# Designing a minibinder against Streptomyces Hcp

The target is Hcp, the tube protein of a type VI secretion system, from Streptomyces. The binding site spans a face of β-strands, neighbouring loops and a short helix.

Target sequence: MSIIVWVATGNEEKPPPTKRTATMPARFGEYRLAGKDDESLWTATHGGDNLDPTIETAHATYVHPDGVKSFMITLDLDPIVDDSDPGGNDDVISALLNTPIDSGAVKTYDPGSIGGKLRCVKYAVKNTTSSRCVWGNDVATVTAQPVVTSGTRPTPGQTATEVRSFLAELHIRAVQ

Starting binder, 67 residues: MTEEQRKDAEEFVEEEKEKFEKVLEKHGVRISKSFVDYVLLDDIVQFVIRFRDDNGGFISLLFPVRL

Folding the sequences together gives this model.
Amino acid sequence: MSIIVWVATGNEEKPPPTKRTATMPARFGEYRLAGKDDESLWTATHGGDNLDPTIETAHATYVHPDGVKSFMITLDLDPIVDDSDPGGNDDVISALLNTPIDSGAVKTYDPGSIGGKLRCVKYAVKNTTSSRCVWGNDVATVTAQPVVTSGTRPTPGQTATEVRSFLAELHIRAVQ
Amino acid sequence: MTEEQRKDAEEFVEEEKEKFEKVLEKHGVRISKSFVDYVLLDDIVQFVIRFRDDNGGFISLLFPVRL
């Protein structure tokens, strides 16, 4: 170990963060995880496969009982961007939101007891108008976007409320 | 989705991917791999772009594109 102490002493930075795992919630609010039988959605690639606790990155589609609303959610554990360096990751968060974080168009919302920072914006890219939220802390990043096939699209505040419901179901654990 | 729509959407996604890669590189993140996935939802294509760095970390980017 003392020669291996090289690894600990030759590295001025701490060891890589402890690996984390989470299970994508089966549901949040009125939304449920899309399954094989959801004919209005094509989720064949990533729906249920992201429940493996050894996977550090996941994305899933959630569906609403009304048949027209859905949510696209990504979860990245041990993310590339460390939220512990204030200002150092603002450009990355701005890029995730496709909007400068300091522009006044990006609003911060209460993420609930999980903590971290929940930011949302009105999102308009390539003929699409919707809302987008990005939540993060020092161990995870969540990007969430509602998809509405017809009818009124949610505001950033309405989206934040629903994302807070998702975060309330999210449990992140260290893996030994 | 028509072939023309798919090509246009893929070009847009590639441009956004390149922009995001530059932001990550500016912050000293070395990207070892990236890949693009998508889900078609009615007339909306939801692209997921995932980046992996040299330490095994991930970051994911969502792009809905209405066809």

All structures and binding changes here are a model's predictions, not experimental observations. Each design is compared with the parent sequence, the best so far. Residues belong to the binder unless marked as the target's.

## Phe20 to Arg, Gln46 to Ala, Val48 to Ala

Problem: Which way do these substitutions move predicted binding?

Solution: Sharply downward, with no reliable complex modelled. In the parent, helical Phe20 rests on target Ala95 and Leu96, while Gln46 and Val48, in the second strand, touch target Met72 and His59. Adding charge and trimming side chains may undermine both patches.

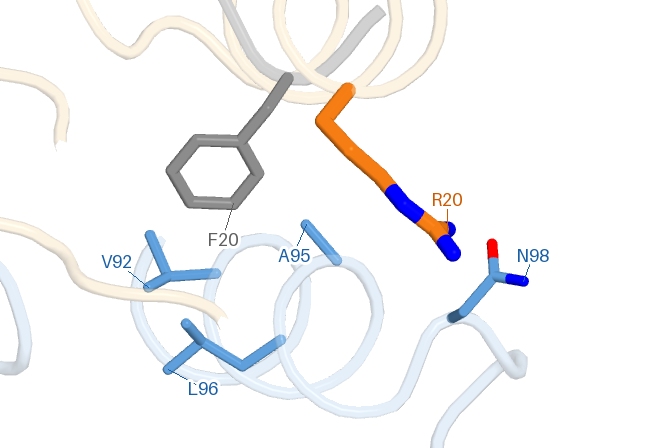
Phe20 to Arg near target Ala95 and Leu96, with the old side chain gray, the new one orange and target residues blue. Only one of the repeated predictions is pictured each time, with dashes for its possible hydrogen bonds; the discussion ignores those that don't recur across predictions.

## Leu61 to His

Problem: Is this a predicted upgrade over the parent sequence?

Solution: Yes, and it is carried forward. Leu61, in the third strand, packs against target Leu96. Histidine keeps that contact and adds hydrogen bonds to target Arg132 and the backbone of target Ala95, suggesting that this pocket's polar rim suits it.

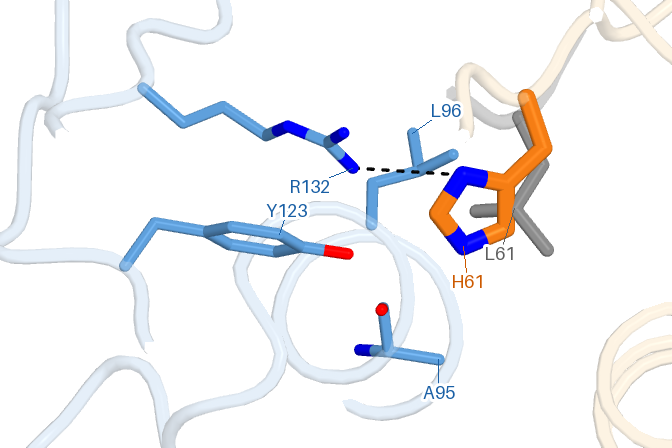
Leu61 to His beside target Ala95, Leu96 and Arg132.

## Pro64 to Lys

Problem: Would this change the modelled binding?

Solution: Yes, it becomes far weaker, with no dependable pose. Pro64 lies against target Gln145 late in the third strand. A flexible, charged lysine probably cannot replace its compact ring and backbone restraint.

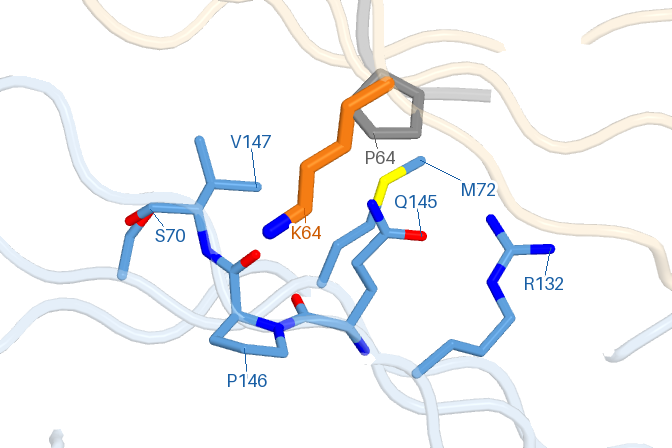
Pro64 to Lys, laid onto the parent's pose, near target Arg132, Gln145 and Val147.

## Val23 to Pro, Val48 to Ala, Arg66 to Leu

Problem: With these substitutions, is the binder expected to hold on more firmly?

Solution: No, far less firmly, and its placement becomes uncertain. Val23 normally meets target Asp91, Val92 and Ala95, and proline could distort its helix. The contacts of Val48 with target His59 and Arg66 with the backbone of target Val148 are also at risk.

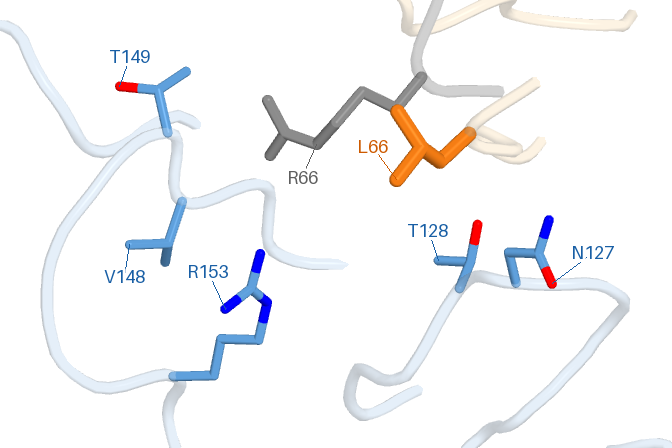
Arg66 to Leu near target Asn127, Val148 and Arg153.

## Arg50 to Asn, Ile59 to Val, Arg66 to His

Problem: Does this design gain or lose predicted affinity?

Solution: It loses affinity. Asn50 only grazes target Thr57, where arginine packed, and His66 trades a hydrogen bond with target Val148 for one with target Asn127. Val59 keeps target Ile80 but loses target Leu96 and Thr141, possibly underfilling that space.

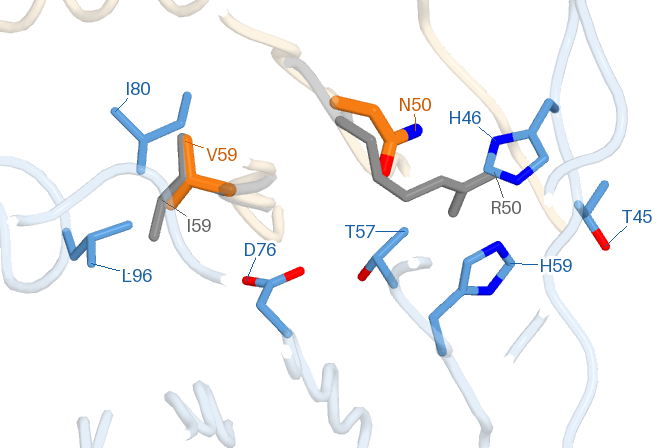
Ile59 to Val and Arg50 to Asn near target Thr57, Ile80 and Leu96.

## Ile59 to Met

Problem: In which direction does computed binding shift?

Solution: It deteriorates. Methionine still reaches target Ile80 and Leu96 but misses target Thr141, and Arg50 leaves target Thr57. This third-strand position seems to need isoleucine's shape as well as its nonpolar character.

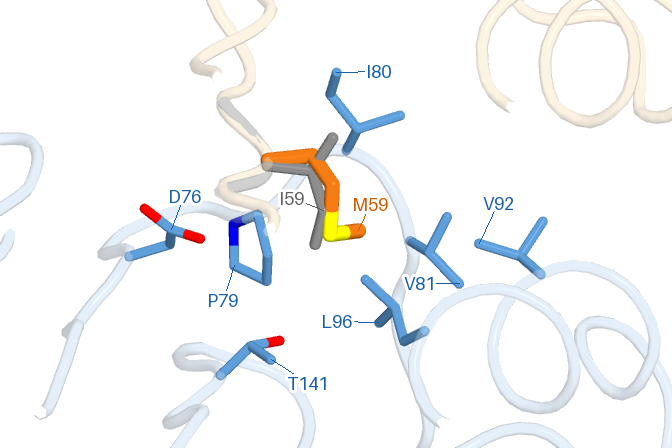
Ile59 to Met among target Ile80, Leu96 and Thr141.

## Tyr38 to Ser

Problem: Does the model rate this an upgrade?

Solution: Yes, and it joins the parent sequence. Tyr38, in the first strand, leans on target Trp42. Serine stays in contact and adds a hydrogen bond to that residue's backbone, which its short side chain may be better placed to reach.

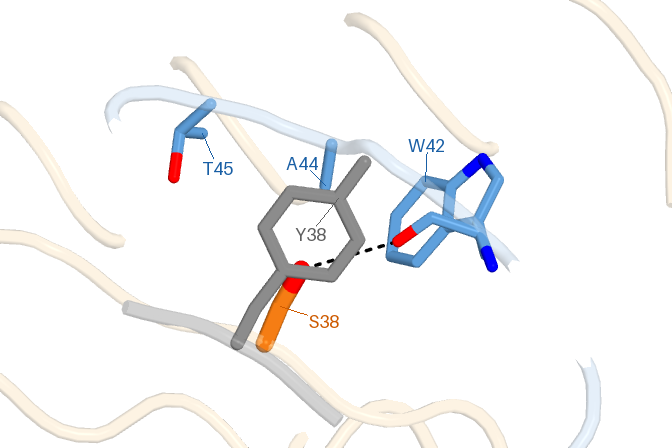
Tyr38 to Ser beside target Trp42.

## Phe58 to Lys

Problem: Is this design predicted to bind any differently?

Solution: Yes, more weakly. Lysine gains a salt bridge to target Glu56 and hydrogen bonds to the backbone of target Leu77 and Asp78, but gives up phenylalanine's packing on target Thr57. Exposed polar bonds compete with water and may not repay the lost ring.

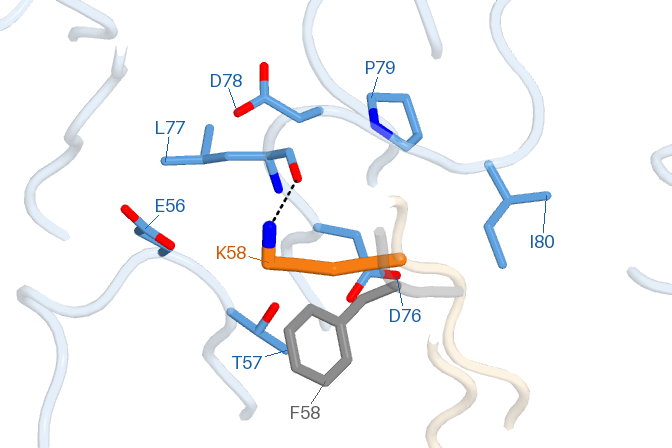
Phe58 to Lys near target Glu56, Thr57 and Asp78.

## Glu14 to Tyr, Ile44 to Trp, Leu62 to Lys

Problem: Would these substitutions give a firmer predicted hold?

Solution: No, a much looser one, with no credible pose. Glu14 hardly touches the target, but Ile44 contacts target Val147, and Leu62 sits on target Met72, Thr74 and Thr143. Crowding at 44, or burying a charge near target Arg132, could be responsible.

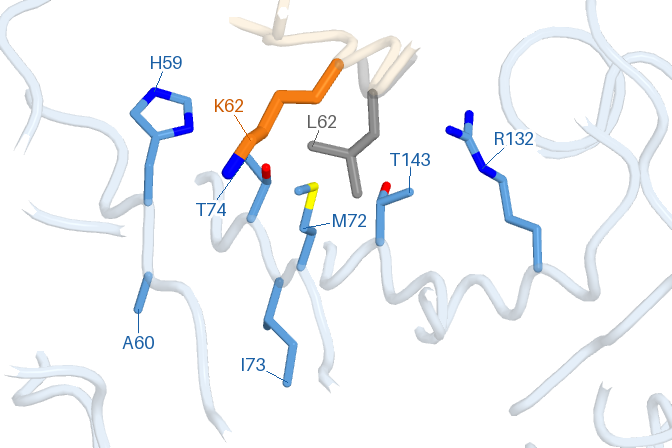
Leu62 to Lys among target Met72, Thr74, Arg132 and Thr143.

## Phe12 to Ile, Leu41 to Ile, Gly57 to Arg

Problem: Is affinity expected to rise or fall?

Solution: It rises, and all three are kept. Ile41 packs on target Leu41 and Val147, and Arg57 on target Ile80, where their predecessors made only glancing contact. Together these may outweigh position 12 losing target Val125 and Asp8 losing its salt bridge to target Lys126.

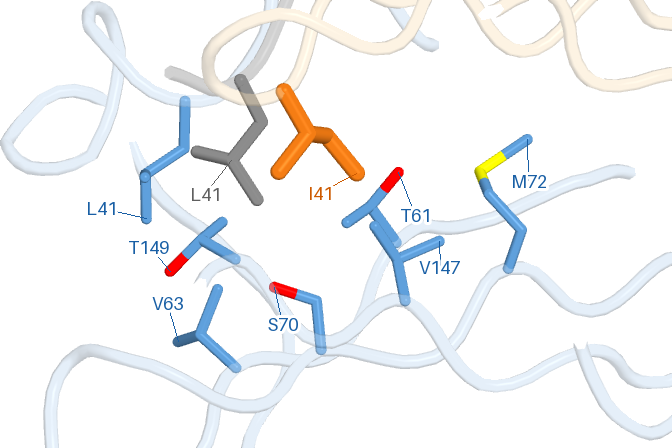
Binder Leu41 to Ile near target Leu41 and Val147.

## Ile41 to Ser, Phe58 to Leu, Leu62 to Phe

Problem: Which way does modelled binding go?

Solution: Steeply downward. Phe62 touches more of the target's sheet than leucine does, adding His59 and Gln145 among others. However, Ser41 loses target Leu41 and Val147, while Leu58 barely reaches target Thr57 and drops the backbone pairing with target Ile80. Those losses may dominate, or Phe62 may fit poorly.

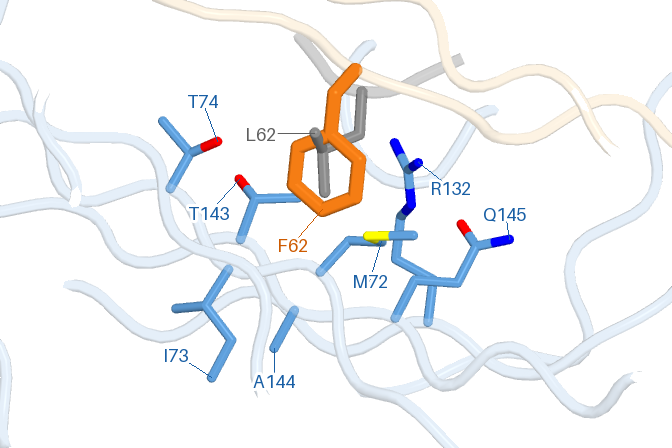
Leu62 to Phe against target Met72, Thr74, Thr143 and Gln145.

## His27 to Asn, Asp42 to Gly, Arg66 to Ala

Problem: Is this combination a predicted upgrade?

Solution: Yes, and it becomes the parent sequence. Asn27 keeps target Val92 but releases target Gly88, while Gly42 and Ala66 largely withdraw from target Thr149 and Asn127. Fewer contacts do not explain a gain. Removing Arg66 may relieve repulsion from target Arg153, although the earlier combinations replacing it fare worse.

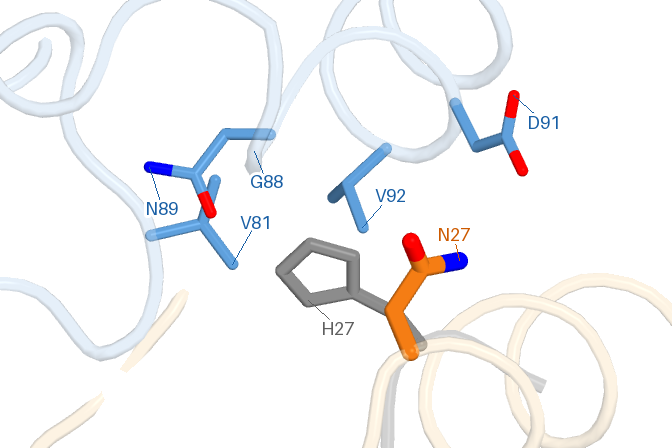
His27 to Asn near target Gly88 and Val92.

## Val39 to Ala, Arg50 to Val, Ser60 to Thr

Problem: Would these substitutions alter computed binding?

Solution: Not appreciably, so the parent stays. Thr60 preserves serine's hydrogen bonds to target Thr57 and Asp76, as expected of another hydroxyl side chain. Ala39 and Val50 loosen contact with target Met72 and Thr57, at no evident net cost.

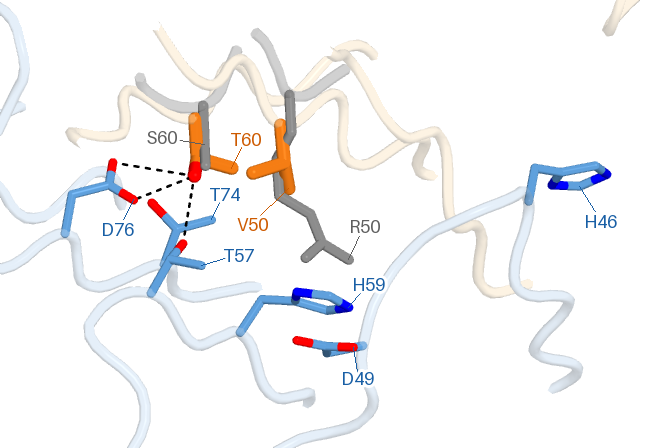
Ser60 to Thr and Arg50 to Val near target Thr57, Thr74 and Asp76.

## Arg6 to Lys

Problem: Is the binder predicted to grip more firmly?

Solution: No, about as firmly as before, and Arg6 stays. Arginine reaches from the helix to target Trp42, whereas lysine makes no lasting contact, so this interaction appears dispensable.

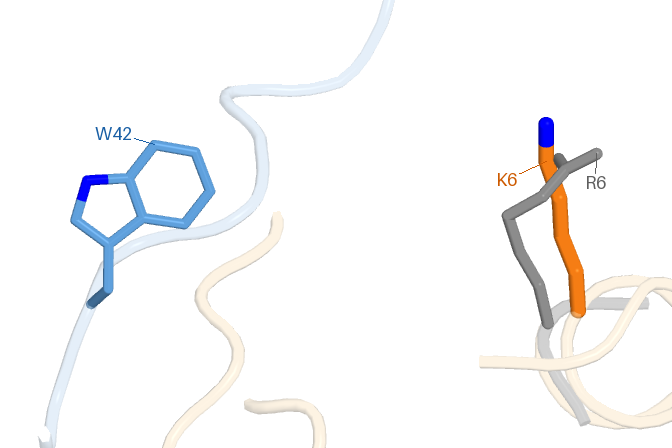
Arg6 to Lys beside target Trp42.

## Ile12 to Val

Problem: Does the design gain or lose modelled affinity?

Solution: Neither, and Ile12 remains. Both branched side chains pack against target Lys126, so the extra carbon seems to add little.

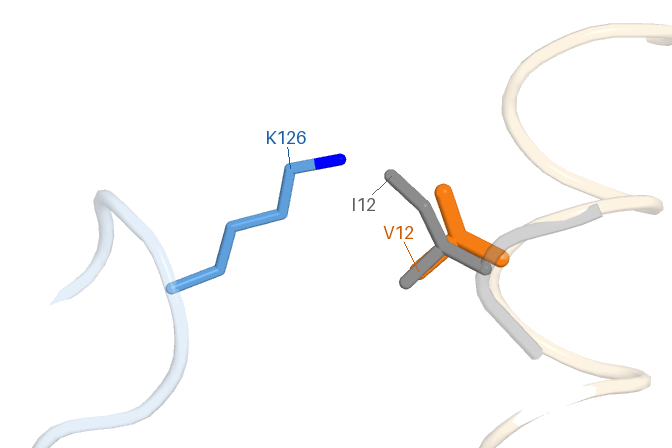
Ile12 to Val beside target Lys126.

## Phe20 to Ser

Problem: In which direction does predicted binding move?

Solution: Downward. Serine makes no steady contact where phenylalanine covers target Ala95 and Leu96. With the earlier arginine design, this suggests the patch needs a large nonpolar partner.

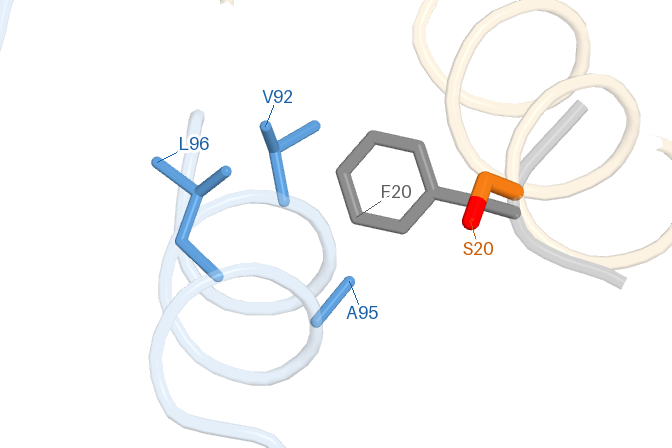
Phe20 to Ser near target Ala95 and Leu96.

## Asn27 to Gln

Problem: Is this an upgrade in computed binding?

Solution: No, it is a sideways move and is not kept. Glutamine exchanges packing on target Val92 for contact with target Gly88 and a hydrogen bond to target Asp91, apparently an even trade.

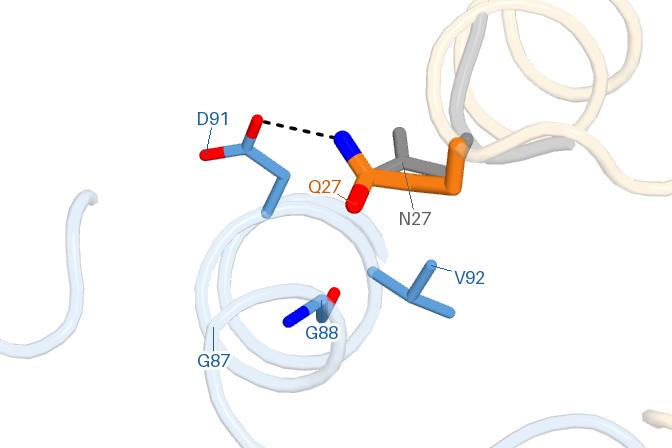
Asn27 to Gln near target Gly88, Asp91 and Val92.

## The resulting design

The best design combines Phe12 to Ile, His27 to Asn, Tyr38 to Ser, Leu41 to Ile, Asp42 to Gly, Gly57 to Arg, Leu61 to His and Arg66 to Ala. It is predicted to bind far better than the start, with a confidently modelled interface.

Final sequence: MTEEQRKDAEEIVEEEKEKFEKVLEKNGVRISKSFVDSVLIGDIVQFVIRFRDDNGRFISHLFPVAL

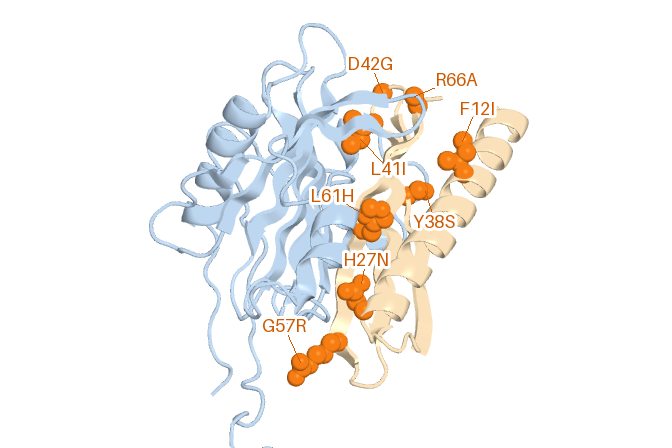
The final complex, with the target pale blue, the binder pale orange and changed side chains as orange spheres.

## What this target wants from a binder

The predictions favor an interface built around the third strand: aromatic Phe58 on target Thr57, branched Ile59 on target Ile80, a hydroxyl at 60 for target Asp76, and compact Pro64 on target Gln145. Phe20 supplies nonpolar cover for target Ala95 and Leu96. His61 and Ser38 each improve predicted binding alone, although their new hydrogen bonds do not persist in the final model.

Evidence from combined substitutions is less certain, but favors nonpolar Ile41, Ile44, Val48 and Leu62 against the target's sheet, Arg57 beside target Asp78 and Ile80, and alanine at 66. Positions 6, 12 and 27 tolerate conservative changes.

The predictions argue against lysine at 58 or 64, serine at 20 and methionine at 59, and more tentatively against proline within the helix or charge at 20 or 62. Extra polar bonds are no guarantee of improvement when they cost existing packing.